Side-chain replacements in a minibinder against a Synechocystis thioesterase

The target was 1,4-dihydroxy-2-naphthoyl-CoA hydrolase from Synechocystis. Its site combined a β-strand, a neighbouring helix and the surrounding loops, offering both backbone hydrogen-bonding groups and nonpolar side chains.

Target sequence: MGTFTYERQVYLADTDGAGVVYFNQFLQMCHEAYESWLSSEHLSLQNIISVGDFALPLVHASIDFFAPAHCGDRLLVNLTITQASAHRFCCDYEISQAESAQLLARAQTHHVCIALPERKKAPLPQPWQTAICDLDHP

Starting binder, 68 residues: SDNDPNQKYLDITGVLREVLLEAGKAGPYRRFTVKEWKEKIDGKDYYVAKVINHDTGEITIRKILIPQ

Co-folded model of the target and the binder:
Amino acid sequence: MGTFTYERQVYLADTDGAGVVYFNQFLQMCHEAYESWLSSEHLSLQNIISVGDFALPLVHASIDFFAPAHCGDRLLVNLTITQASAHRFCCDYEISQAESAQLLARAQTHHVCIALPERKKAPLPQPWQTAICDLDHP
Amino acid sequence: SDNDPNQKYLDITGVLREVLLEAGKAGPYRRFTVKEWKEKIDGKDYYVAKVINHDTGEITIRKILIPQ
Repeated sequence: MGTFTYERQVYLADTDGAGVVYFNQFLQMCHEAYESWLSSEHLSLQNIISVGDFALPLVHASIDFFAPAHCGDRLLVNLTITQASAHRFCCDYEISQAESAQLLARAQTHHVCIALPERKKAPLPQPWQTAICDLDHP
Repeated sequence: SDNDPNQKYLDITGVLREVLLEAGKAGPYRRFTVKEWKEKIDGKDYYVAKVINHDTGEITIRKILIPQ
């Protein structure tokens, strides 16, 4: 099964005054998982930004929330990535309590590759296609 | 729709964070869904974010102008 798992400790800074995780922090945790996967594939968002010849904007999202998380919880973010077309990939996330397996949230994001500076649709660079394929076929 | 080679793509991360922060003010133990789409209004393109509270049925909509 082609799933990348990111372990995430909940810290006080993630939470409101009652120790409950802000919902926008679940989106942040998803992005951390995506960046962790890129790092595991030896890809670099910093290099993409500094070269500036393409970008991967987040262009669509759907998020469902089921249960809260609290300061001190240990969470698992399970990431699956599908290449939807030559220029688009989708990330599917499940966030759960590590200890109980309780499902907390589900999210899907879509990313489109665009060439810069013209900001036109462009094919995903080969390293991304390879990394997605490797995740699918570990 | 997806066939326009000059289609501009707005990164919605920031607006999505703000929508989620606002939704969280309703309480920590609620079920809700956030969805977005593009809509053309008076010739201008907008990202539209819809928040559905599954416990109350309340729907909140925010519209964000896509820069040209």

All structures and binding effects were computed rather than measured. Each round compared a variant with the parent, the best design up to that point, and every replacement was made in the binder.

In round 1, Y9L, in a binder loop, was predicted to be deleterious. Leucine lacks tyrosine's ring and hydroxyl, but neither design could be placed reliably on the target, so no contact explained the loss. The starting design remained the parent.

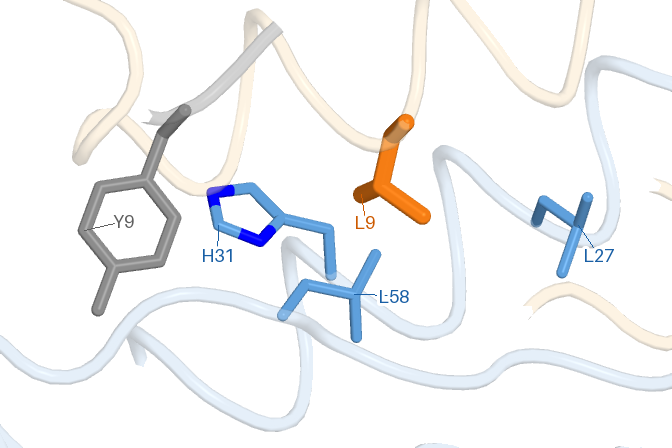
Y9L near target Leu27, His31 and Leu58, with the old binder laid onto the new pose, the old side chain gray, the new one orange and target residues blue. Dashes in these pictures mark polar contacts in a single prediction; the discussion ignores those that don't recur across predictions.

In round 2, K38Q gave a predicted gain and was carried forward. The binder now had a defined position, with Gln38, on its first strand, grazing target Val59. So light a contact hardly explained the gain, although removing lysine's positive charge may have helped.

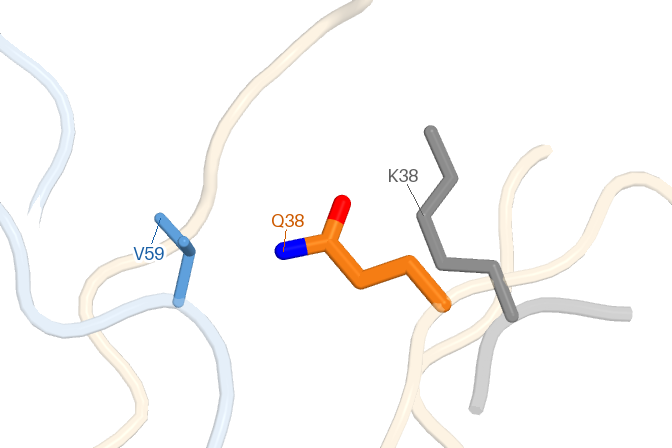
K38Q beside target Val59.

Round 3 combined Y9H and F32Y, for a large predicted loss. In the parent, Tyr9 lay against target Val59, Val112, Ile114 and Lys121, while Phe32 met target Phe23 and Phe65. Histidine offers less nonpolar surface than tyrosine, and F32Y added a hydroxyl near nonpolar rings. Either could have hurt, but the variant had no dependable placement and was discarded.

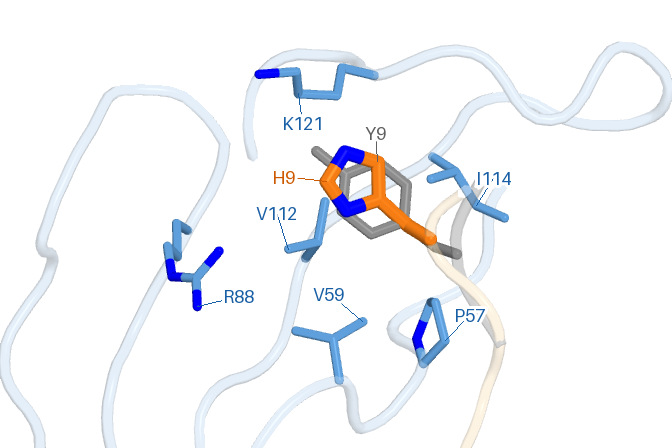
Y9H among target Val59, Val112, Ile114 and Lys121.

In round 4, T13V and L16Y, both in the binder helix, were together predicted to be highly damaging and were dropped. Thr13 had rested against target His31, and Leu16 against target Leu27, Ala61 and Ile63. Tyrosine may have been too large or polar for that aliphatic patch, but the variant's position was uncertain and neither replacement was tested alone.

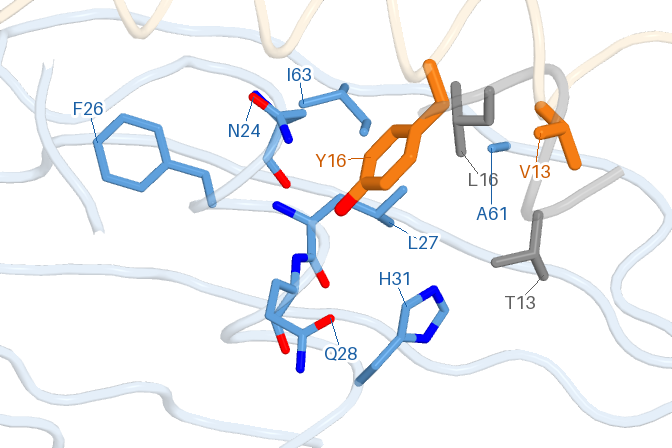
T13V and L16Y laid onto the parent's pose, near target Leu27, His31, Ala61 and Ile63.

With D11V in round 5, predicted binding was much weaker, and the parent was retained. Binder Asp11 had lain against target Pro57 and Leu58 and formed a hydrogen bond to the Leu58 backbone. A valine side chain cannot make that bond, which plausibly explained why the variant lacked a well-defined binding mode.

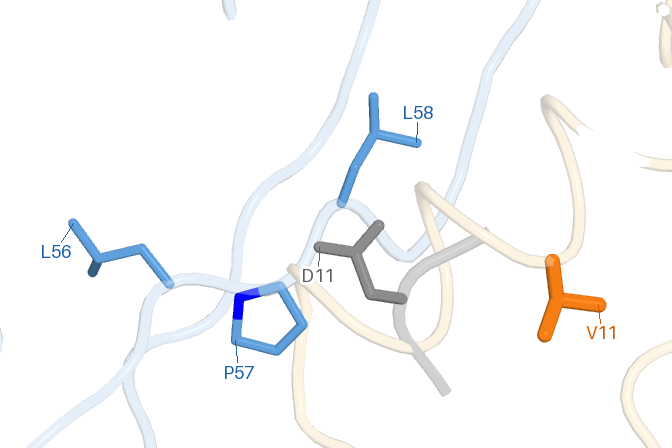
D11V laid onto the parent's pose, near target Leu56, Pro57 and Leu58.

Round 6 paired D2Q with D4W and produced a large predicted loss, so neither was kept. Binder Asp2 had formed a salt bridge with target Arg88, whereas Asp4 had no consistent partner. Neutral glutamine cannot preserve an ion pair, but the bulky tryptophan may also have interfered, and the new contacts could not be assigned.

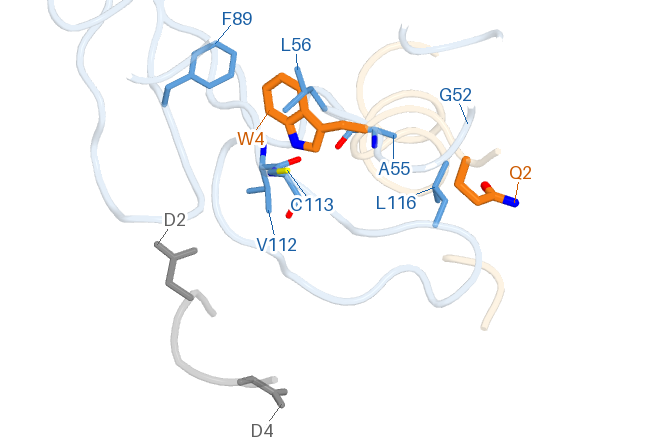
D2Q and D4W laid onto the parent's pose, with target Ala55, Leu56, Phe89 and Val112.

In round 7, Y29L with F32V was predicted to be deleterious, and the parent stood. Binder Tyr29 had contacted target Pro68, and Phe32 the rings of target Phe23 and Phe65. Both aromatic side chains became smaller aliphatic ones, but without a reliable model of the complex the cause remained unclear.

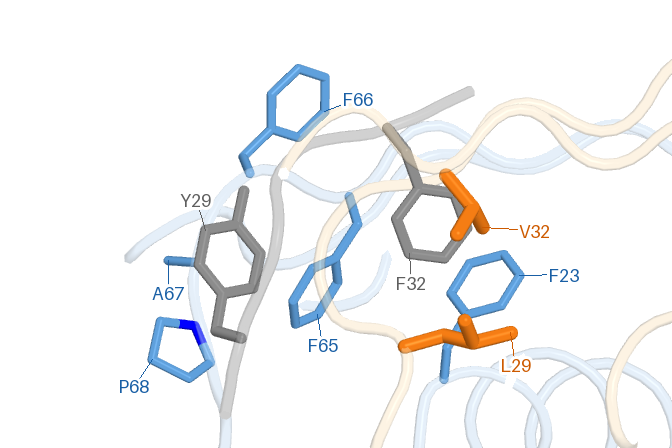
Y29L and F32V near target Phe23, Phe65 and Pro68.

In round 8, G24H with F32A was predicted to be beneficial, and this variant became the parent. Binder Gly24 had only brushed target Phe23. His24 lay against target Tyr22 and Phe23 and formed hydrogen bonds to Asp16 and the Phe23 backbone. Ala32 gave up packing against target Phe65 but kept its backbone bond there and its contact with Phe23. Binder Leu20 and Ala23 also gained contact with target Phe23, and Leu21 with target Tyr22. Closer engagement of the helix probably contributed, although the credit belonged to the pair.

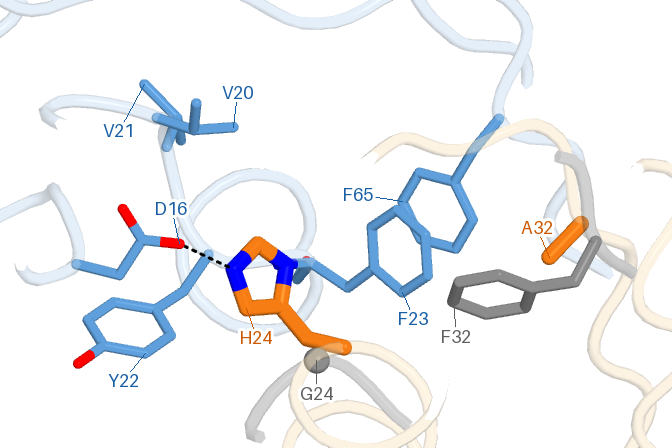
G24H and F32A with target Asp16, Tyr22, Phe23 and Phe65.

In round 9, A32R was predicted to be neutral and was not adopted. Like alanine, arginine touched target Phe23 and paired with the Phe65 backbone. That such different residues served equally suggested that the main-chain bond mattered more here than side-chain size.

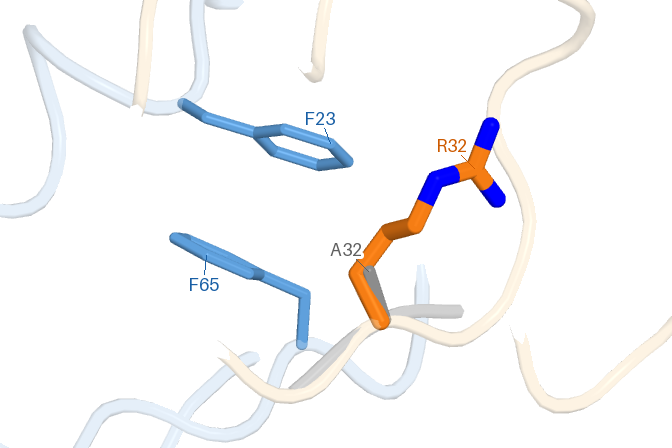
A32R beside target Phe23 and Phe65.

Round 10 introduced E36V, a large predicted gain that was carried forward. Both residues paired with the backbone of target Ala61. A backbone hydrogen bond to target His60 disappeared, as did contact between binder Leu16 and target Ile63, so the contacts did not account for the gain. Removing the charge, or adding a residue that favors strands, might have helped.

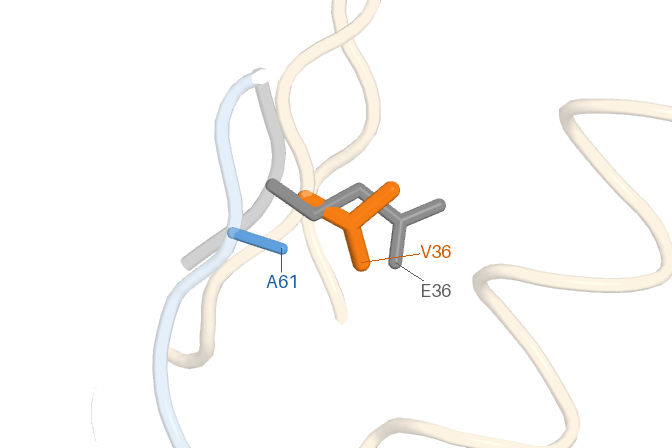
E36V beside target Ala61.

In round 11, R17E and L21F together were predicted to be tolerated, leaving the parent unchanged. Binder position 17 only skimmed the target helix with either charge, and Phe21 met target Tyr22 and Asn24 as leucine had. The first position appeared peripheral, and the second able to accept either hydrophobic side chain.

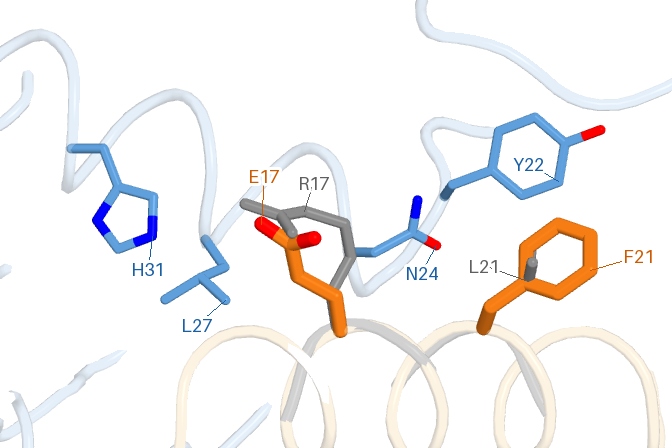
R17E and L21F near target Tyr22, Asn24, Leu27 and His31.

Y29M, in round 12, left predicted binding about the same and was not kept. Binder Tyr29 had by now settled against target Phe23, which methionine scarcely reached, and binder Leu21 lost contact with target Asn24. Neither contact seemed essential.

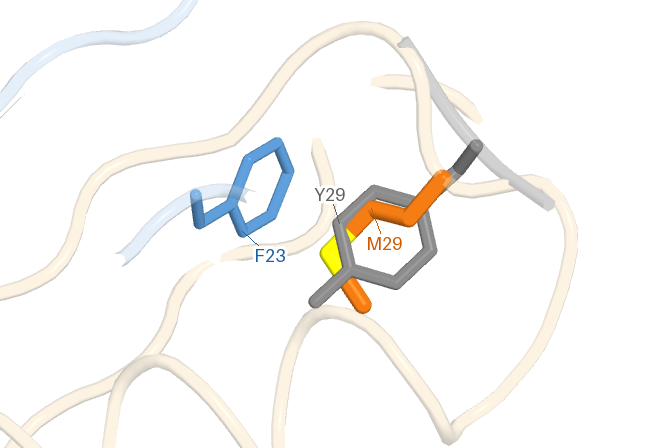
Y29M beside target Phe23.

In round 13, the loop replacements G27D and R30A were jointly predicted to be advantageous, and both entered the parent. Asp27 lightly touched target Phe23, where glycine had no regular contact. Arg30 had grazed target Phe65, Phe66 and Ala67, while Ala30 grazed Phe23 and Phe65. Binder Tyr29 gained contact with target Val20, and Ala32 lost its packing against Phe23. The benefit may have come from a shift in the loop or its reduced positive charge.

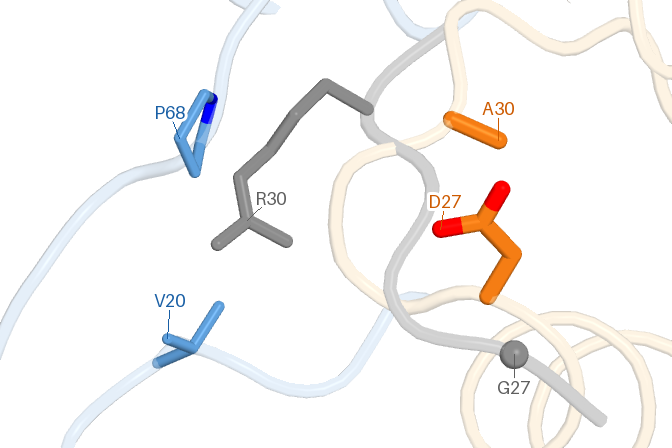
G27D and R30A with target Val20 and Pro68.

In round 14, V36A was predicted to be neutral, and valine stayed. The backbone pairing with target Ala61 persisted. Since alanine did about as well, the earlier gain at this position probably owed more to removing glutamate than to valine's branched shape.

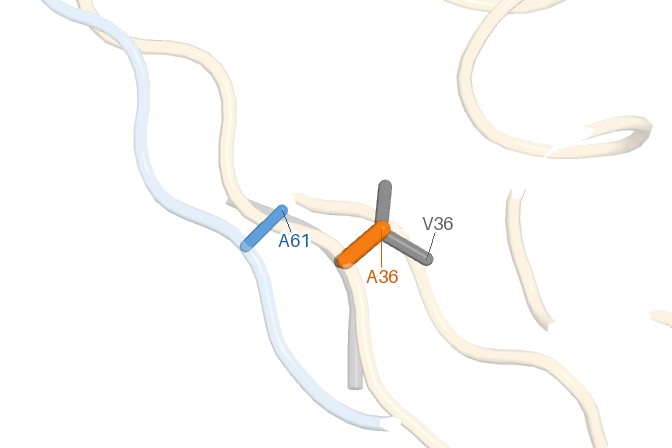
V36A beside target Ala61.

Round 15 combined Y9E and P28L, and predicted binding was weaker, so both were set aside. Glu9 formed a salt bridge with target Lys121 and kept most of tyrosine's contacts, but lost target Val59. Leu28 lost proline's faint contacts with target Asp16, Val20 and Phe23. Elsewhere, binder Ser1 and Ala32 gained contacts, but Asp2 lost its salt bridge to target Arg88, and Tyr29 left target Pro68. The new ion pair apparently did not offset the losses, whichever replacement caused them.

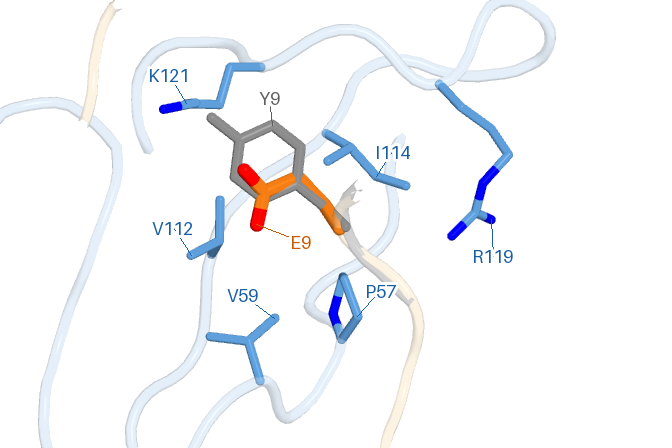
Y9E among target Val59, Val112, Ile114 and Lys121.

In round 16, H24I with K35Y was predicted to be severely damaging and was rejected. Ile24 still met target Tyr22 and Phe23, but could not make histidine's hydrogen bonds to Asp16 and the Phe23 backbone. Binder Leu20 and Leu21 also lost packing, although Leu16 regained target Ile63 and Tyr29 bonded to target Asp16. Tyr35 lay against target Ser62 just as lysine had, making position 24 the likelier, though unproven, cause.

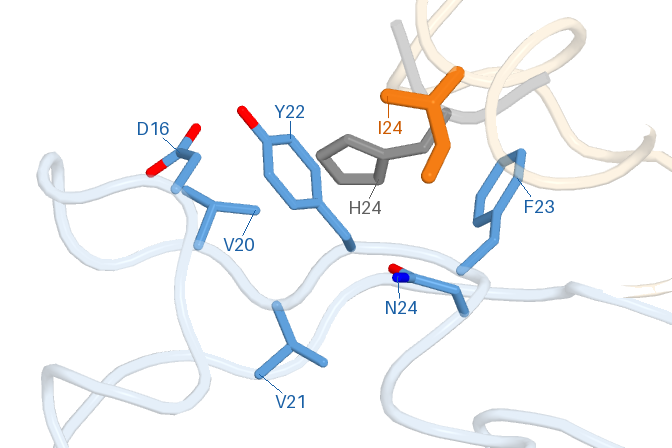
H24I near target Asp16, Val20, Tyr22 and Phe23.

In round 17, G14P with Y29L was predicted to be tolerated, and the parent was retained. Binder position 14 had no lasting target contact as either residue, and Leu29 reproduced tyrosine's contacts with target Val20 and Pro68. In this parent, a nonaromatic hydrophobic side chain seemed sufficient there.

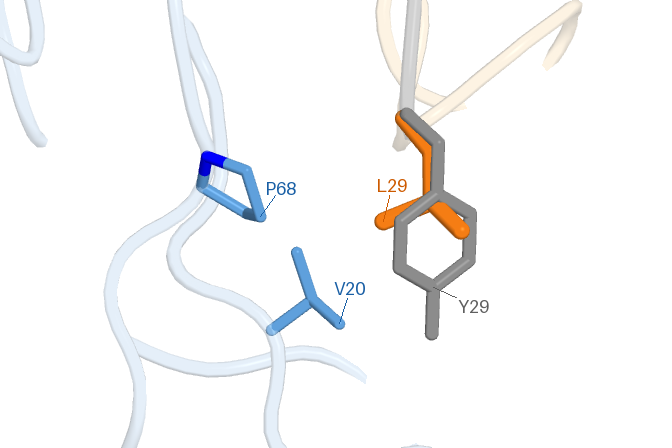
Y29L with target Val20 and Pro68.

In round 18, E58K was predicted to be neutral and was not adopted. This position, on the binder's third strand, made no sustained contact with the target before or after, which probably explained why reversing its charge mattered little.

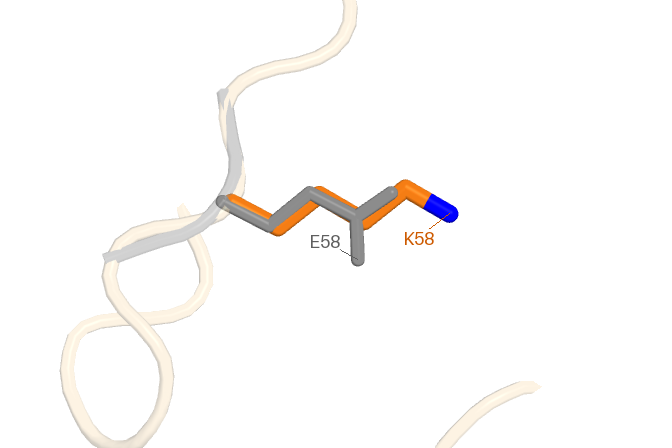
E58K, with no target residue near enough to be drawn.

The best design was therefore the parent established in round 13, carrying G24H, G27D, R30A, F32A, E36V and K38Q. Its predicted binding was much stronger than that of the starting design, and its interface was modelled with confidence.

Final binder: SDNDPNQKYLDITGVLREVLLEAHKADPYARATVKVWQEKIDGKDYYVAKVINHDTGEITIRKILIPQ

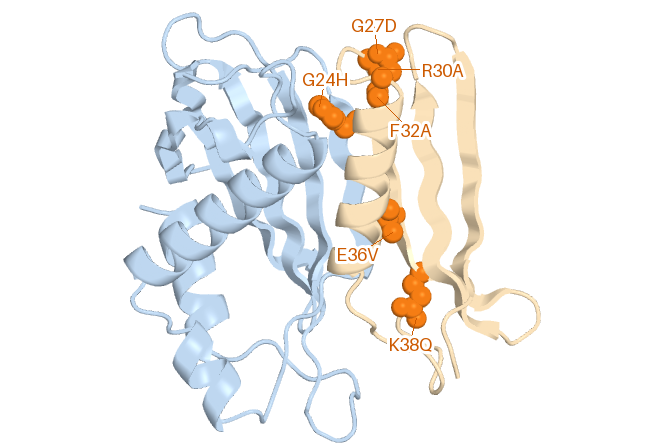
The final complex, with the target pale blue, the binder pale orange and side chains that differ from the start as orange spheres.

Overall, the predictions favored a binder that engaged this target through a loop, a helix and a strand. In the binder's N-terminal loop, they favored an acidic residue at position 2 facing target Arg88, tyrosine at 9 against target Val59, Val112 and Ile114, and a hydrogen-bond acceptor such as aspartate at 11 for the target Leu58 backbone. In the helix, hydrophobic Ile12, Leu16, Leu20 and Leu21 supplied packing, while histidine at 24 combined ring contacts with hydrogen bonds to target Asp16 and Phe23.

Along the strand, binder positions 32, 34 and 36 paired with the backbone of target Phe65, Ile63 and Ala61. Alanine sufficed at 32, a small nonpolar residue was preferred to glutamate at 36, and glutamine to lysine at 38. Asp27 and Ala30 were favored as a pair in the preceding loop. The predictions argued most directly against a nonpolar replacement for Asp11. With less certainty, they also argued against replacing Tyr9, neutralizing Asp2, enlarging Leu16 or giving up the hydrogen bonds of His24.